Target (mobile element protein, Gammaproteobacteria): MVSLRYREKFRRALYCLAVGEGDVRDRLRGAYNQIRLLRDDEVPQGIRLEWLSILEELTRHGALIQSGVILKDALNHTLSRMRNKTARKIAERIYRIAIDLQ

Starting binder: SRFERRLESIRVARSELSRAVEAGQPPGLIVEAAREELARLHRLAIIVRVAEERGKLSRRETADLLRRIRGLRNFFERQVREHQ

Predicted complex (target, then binder):
């Protein structure tokens, strides 16, 4: 079997979303940590823009820095301000990519 | 617009990271934060170029966004160089 790293990372992300502990935001954290490890050139052209858009949305608020203190990284800052409805939509986008790769 | 909100967020991150440097935050944390913003800028630049290809941004709008992204990238790249 040819090992395709992008399929593995998306498969692991899907597992986090399906059986991970916590609410959808907690599960998105696990999924993000899997798919963010891919380099751009590893991701097939057909899903690359959607993958980048998902990563961008999950980090849209940037790190939380207050009074010269770095309090949260971009993912945790963004998730802390994210509504469950929005998080579910992003989870569905990751799920769709993962399913399409199978 | 989505692009304007993202650039404003990154501009704020630039100001806050400058304050973290002035406050003497550990160099490793400065580099990590700067690299995170560089990753956000990289992704945004690609999304902007694709938006132009799809006719959602004019050439003028795209050039303006990419110039602003480049300016922000230069700042964060300097932070990585100076603290690594």

The site combines a helical face of the target, including Asp40, Leu49, Leu52 and Glu56, with loop and strand residues running from Arg60 toward Ala74. The binder meets it with its first two helices and the loop between them. Every structure and binding effect described here is a computational prediction, not a measurement. Each step edits the parent, meaning the best design so far, and is compared with it. Residues belong to the binder unless assigned to the target.

If Ala33Leu+Arg40Glu is introduced in step 1, the predicted verdict for binding is severe impairment. The variant cannot be placed reliably on the target. Both positions lie in helix 2, where Ala33 grazes target Ile70 and Arg40 hydrogen bonds to the backbone of target Thr59 and Arg60. Glutamate cannot donate those bonds, though the bulkier leucine may also contribute.

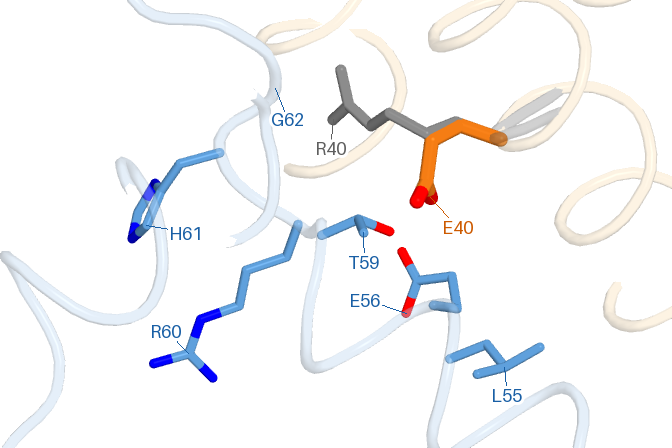
Arg40Glu laid onto the parent's pose near target Glu56, Thr59 and Arg60, with the old side chain gray, the new one orange and target residues blue. Throughout, dashed lines are the polar contacts of just the one model drawn; a bond that most other predictions lack is treated as absent in the text.

Against the target, the Arg6His+Ile46Arg form of step 2 is predicted to perform far worse than the parent. Its binding mode is uncertain. The edits remove a salt bridge from Arg6 in helix 1 to target Glu56 and put a charge where Ile46 in helix 2 rests on target Leu52. Either could be costly.

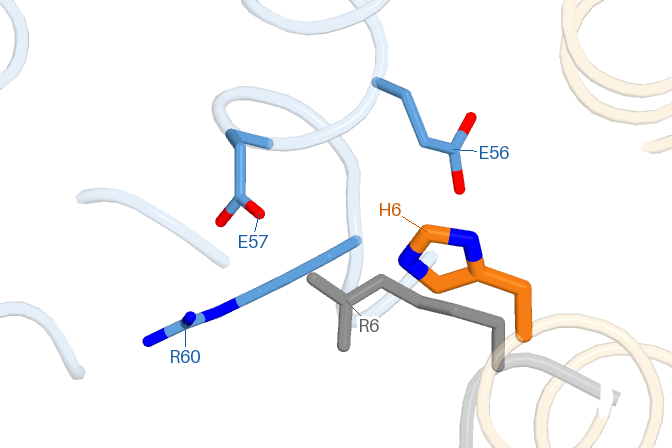
Arg6His beside target Glu56, Glu57 and Arg60.

Benchmarked against the parent, the Arg19Ala+His42Arg variant of step 3 ranks higher for predicted binding. It becomes the parent. In helix 2, Arg42 turns a hydrogen bond with target Asp40 into a salt bridge. Position 19 in helix 1 only skims target Gly68 before and after, but nearby Ala20 gains contact with target Ile70, and Ala23 with target Gly68. Charge pairing and a closer fit are both plausible causes.

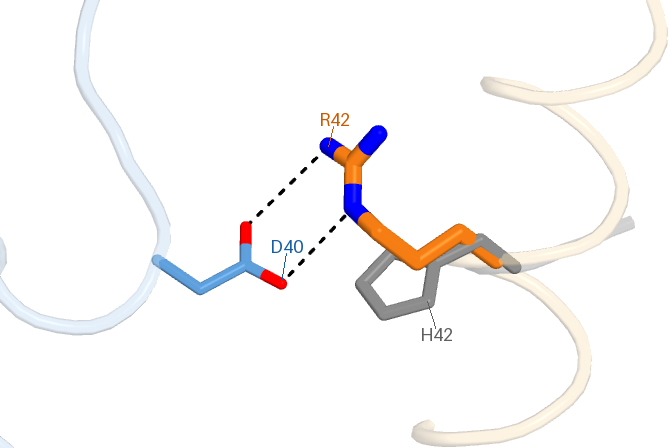
His42Arg beside target Asp40.

In step 4, the computed effect of Ala20Leu+Glu36Gln on binding is strongly negative. No dependable pose emerges. Ala20 sits against target Gly68 and Ile70, where leucine may not fit. Glu36 in helix 2 hydrogen bonds to the backbone of target Ala74, and its amide counterpart may do so less well. The two effects cannot be separated.

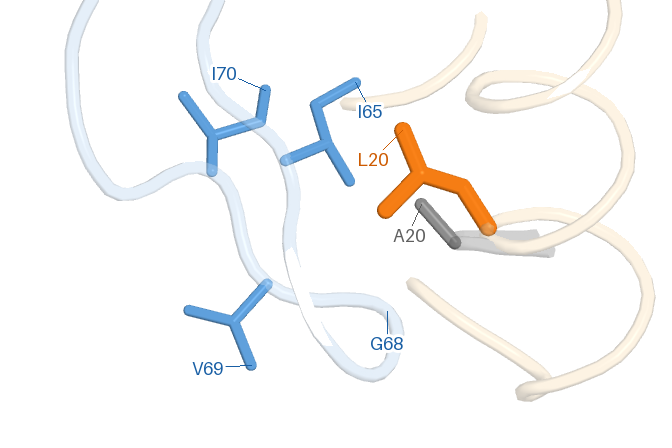
Ala20Leu among target Ile65, Gly68, Val69 and Ile70.

With Arg2Lys+Arg40Gln in step 5, the expected verdict is severe impairment of binding. The position of the binder is again unresolved. Lysine retains the charge with which Arg2 in helix 1 pairs with target Glu56, whereas glutamine loses the charge and reach of Arg40. Position 40 is therefore the likelier cause, although it is not tested alone.

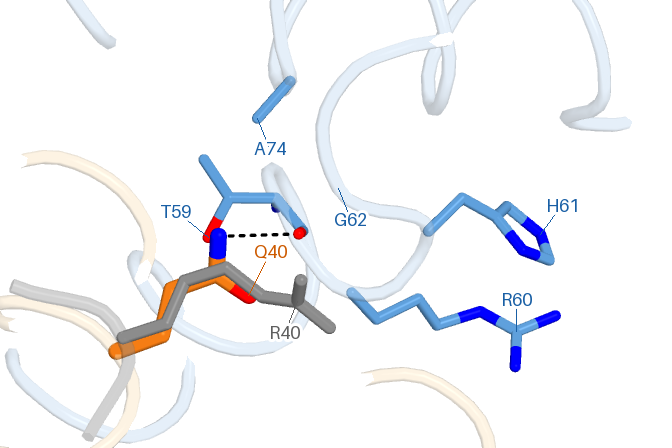
Arg40Gln near target Thr59, Arg60 and Gly62.

The Ile46Gly+Ile47Leu form of step 6 performs about on a par with the parent in the prediction. It is not carried forward. Gly46 gives up most contact with target Leu52. Its helix 2 neighbor Leu47 keeps isoleucine's contact with target Glu56 and adds target Leu52 and Ser53, while Arg43 gains a hydrogen bond to target Tyr32. These gains may offset the loss.

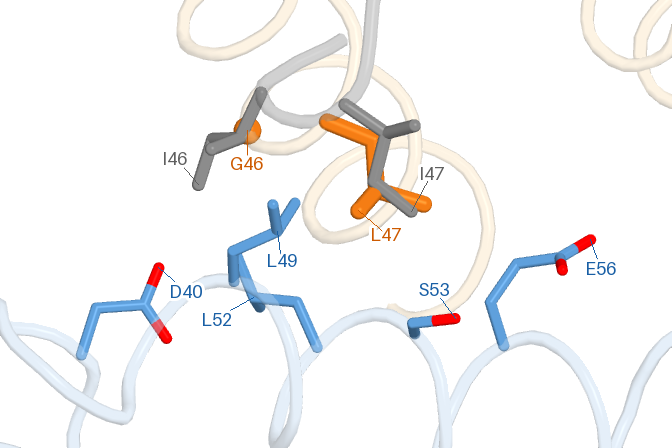
Ile46Gly and Ile47Leu facing target Leu49, Leu52, Ser53 and Glu56.

Set against the parent, the Ile47Phe variant of step 7 ranks far higher for predicted binding. It is the new parent. Isoleucine lies against the acidic target Glu56, whereas the phenyl ring settles on target Leu49 and Leu52, a better chemical match that probably drives the gain. Target Glu56 loses its salt bridges to Arg2 and Arg6 but gains one to Arg40, along with packing from Arg43. In the binder's loop, Gln25 now packs against target Ile70.

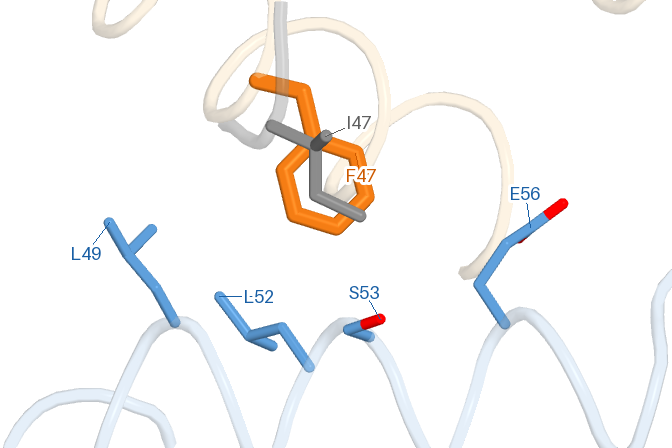
Ile47Phe beside target Leu49, Leu52, Ser53 and Glu56.

The modelled effect of Glu16Ile+Glu32Lys on binding in step 8 is negative. Ile16 in helix 1 contacts target Ile65 just as glutamate does. Lys32 in helix 2 forms a salt bridge with target Asp73, from a position that had no stable contact. These apparently favorable contacts do not explain the result.

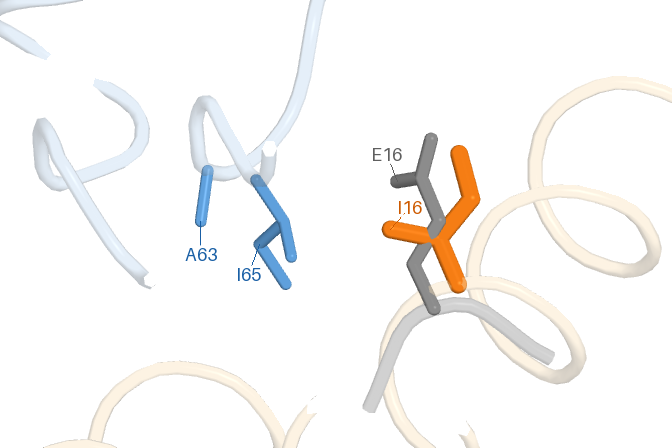
Glu16Ile near target Ala63 and Ile65.

If Gln25Glu+Arg40Leu is introduced in step 9, binding is predicted to be severely impaired. The model finds no trustworthy placement. In the parent, Gln25 lies along target Gly68, Val69 and Ile70 and hydrogen bonds to the backbone of the last, a poor setting for a charge. Leucine can supply neither the salt bridge from Arg40 to target Glu56 nor its hydrogen bond to the backbone of target Arg60. Both edits may contribute.

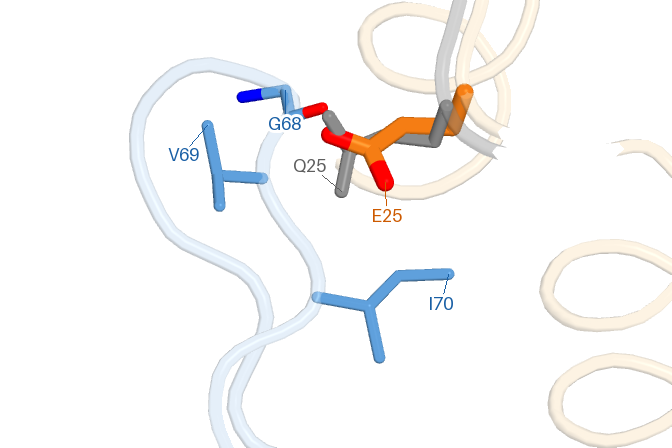
Gln25Glu along target Gly68, Val69 and Ile70.

In step 10, the Leu29Gln+Glu36Phe form is computed to perform far worse than the parent. The polar Gln29 in helix 2 largely loses leucine's packing on target Ile70. Phe36 contacts target Tyr32 and Ala74 but cannot keep the backbone hydrogen bond to the latter. Gln25 also leaves target Ile70 and Arg40 loses its salt bridge, so the disturbance spreads beyond the edited positions.

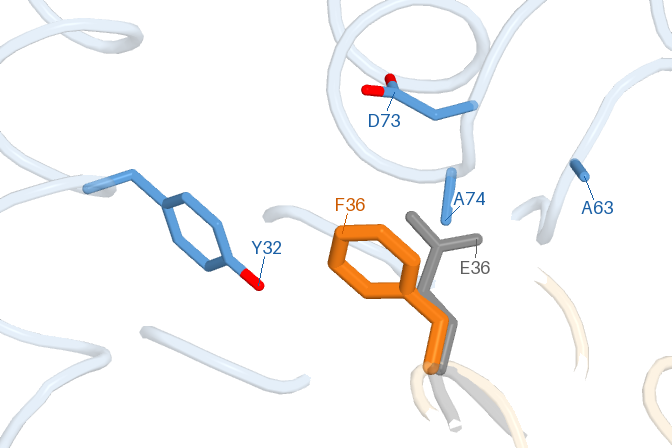
Glu36Phe near target Tyr32, Asp73 and Ala74.

Compared with the parent, the Glu32Ser+Arg42His variant of step 11 ranks about equally for predicted binding. The parent is retained. Neither residue at position 32 holds a lasting contact, and His42 returns to a hydrogen bond with target Asp40. The salt bridge thus seems dispensable in this background, which cautions against crediting it alone for step 3.

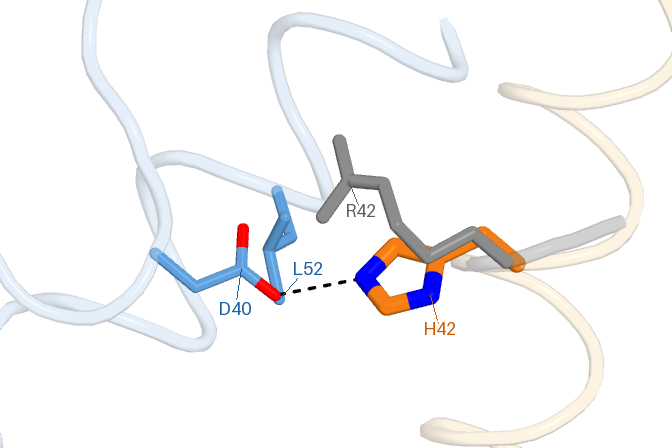
Arg42His near target Asp40 and Leu52.

The predicted effect of Ala20Thr on binding in step 12 is strongly negative. Threonine keeps alanine's contacts with target Gly68 and Ile70 and even adds a hydrogen bond to the Gly68 backbone. However, Gln25 loses its packing on both and its hydrogen bond to target Ile70. A larger side chain here probably displaces the binder's loop, consistent with the leucine variant in step 4.

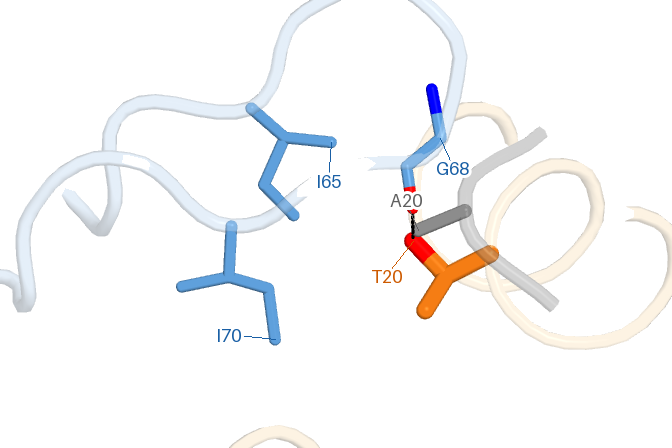
Ala20Thr among target Ile65, Gly68 and Ile70.

For Gln25Gly+Arg40Gln in step 13, the computed verdict is severe impairment of binding. Gly25 has no persistent contact with the target, and Ala20 and Ala23 lose packing nearby. Gln40 hydrogen bonds to the backbone of target Thr59 in place of Arg60, but cannot form the salt bridge to target Glu56. Two anchoring regions appear to weaken together.

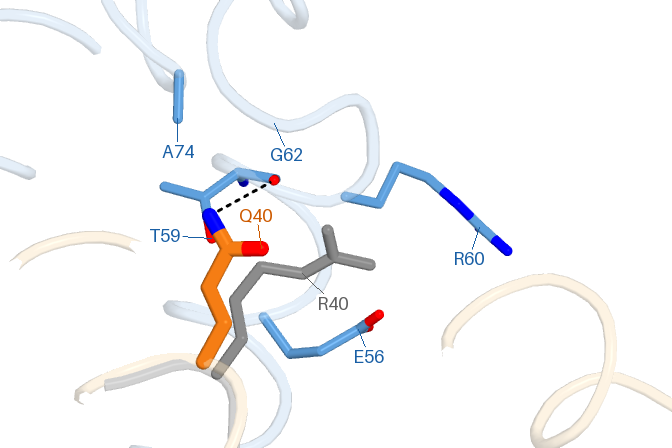
Arg40Gln near target Glu56, Thr59 and Arg60.

Against the target, the Arg43Lys form of step 14 is expected to perform worse than the parent. Lysine preserves the packing of this helix 2 position on target Leu52, Leu55 and Glu56. It loses arginine's salt bridge to target Glu56 and hydrogen bond to target Thr59, and Arg6 replaces Arg40 in pairing with that glutamate. Charge alone seems insufficient, probably because a guanidinium group can engage several partners at once.

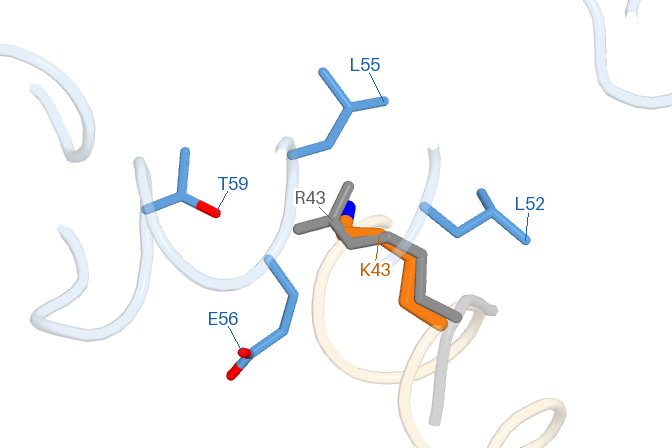
Arg43Lys beside target Leu52, Leu55, Glu56 and Thr59.

Benchmarked against the parent, the Glu36Ile variant of step 15 ranks far lower for predicted binding. Isoleucine removes a like-charge approach to target Asp73 and still touches target Ala74, but loses the backbone hydrogen bond, as phenylalanine does. That bond appears to outweigh any repulsion.

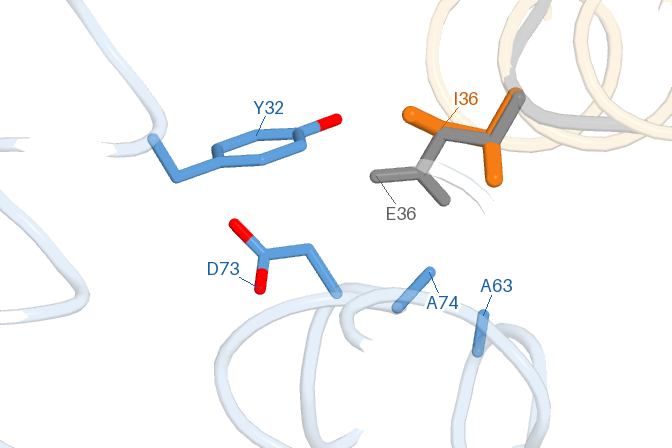
Glu36Ile near target Tyr32, Asp73 and Ala74.

In step 16, the modelled effect of Arg54Tyr on binding is negative. Arg54 in helix 2 only brushes target Leu49, and tyrosine makes no consistent contact. So small a contact change leaves the decline unexplained.

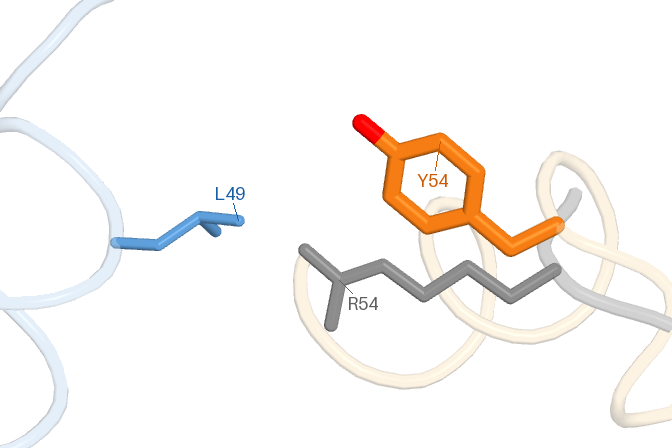
Arg54Tyr near target Leu49.

The best design overall comes from step 7 and carries Arg19Ala+His42Arg+Ile47Phe. Its interface is modelled with confidence, and its predicted binding is far better than that of the starting binder.

Final binder: SRFERRLESIRVARSELSAAVEAGQPPGLIVEAAREELARLRRLAIFVRVAEERGKLSRRETADLLRRIRGLRNFFERQVREHQ

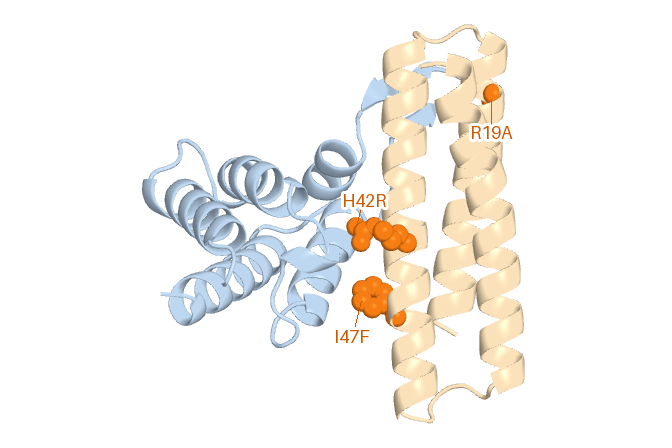
The final complex, with the target pale blue, the binder pale orange and side chains that differ from the start shown as orange spheres.

The predictions favor a binder that covers target Leu49 and Leu52 with nonpolar side chains, above all phenylalanine at position 47, flanked by Ile46 and Val50. They favor arginine at 43, and probably at 40, to engage target Glu56, Thr59 and Arg60, and glutamate at 36 to hydrogen bond to the backbone of target Ala74. Along target Gly68 to Ile70, they favor the small Ala20, with Gln25 and Leu29 also retained, although those two are only edited in pairs. Position 42 appears to accept arginine or histidine opposite target Asp40. The predictions argue against enlarging position 20, exchanging the interface arginines at 40 and 43 for shorter side chains, and trading backbone hydrogen bonds for nonpolar bulk.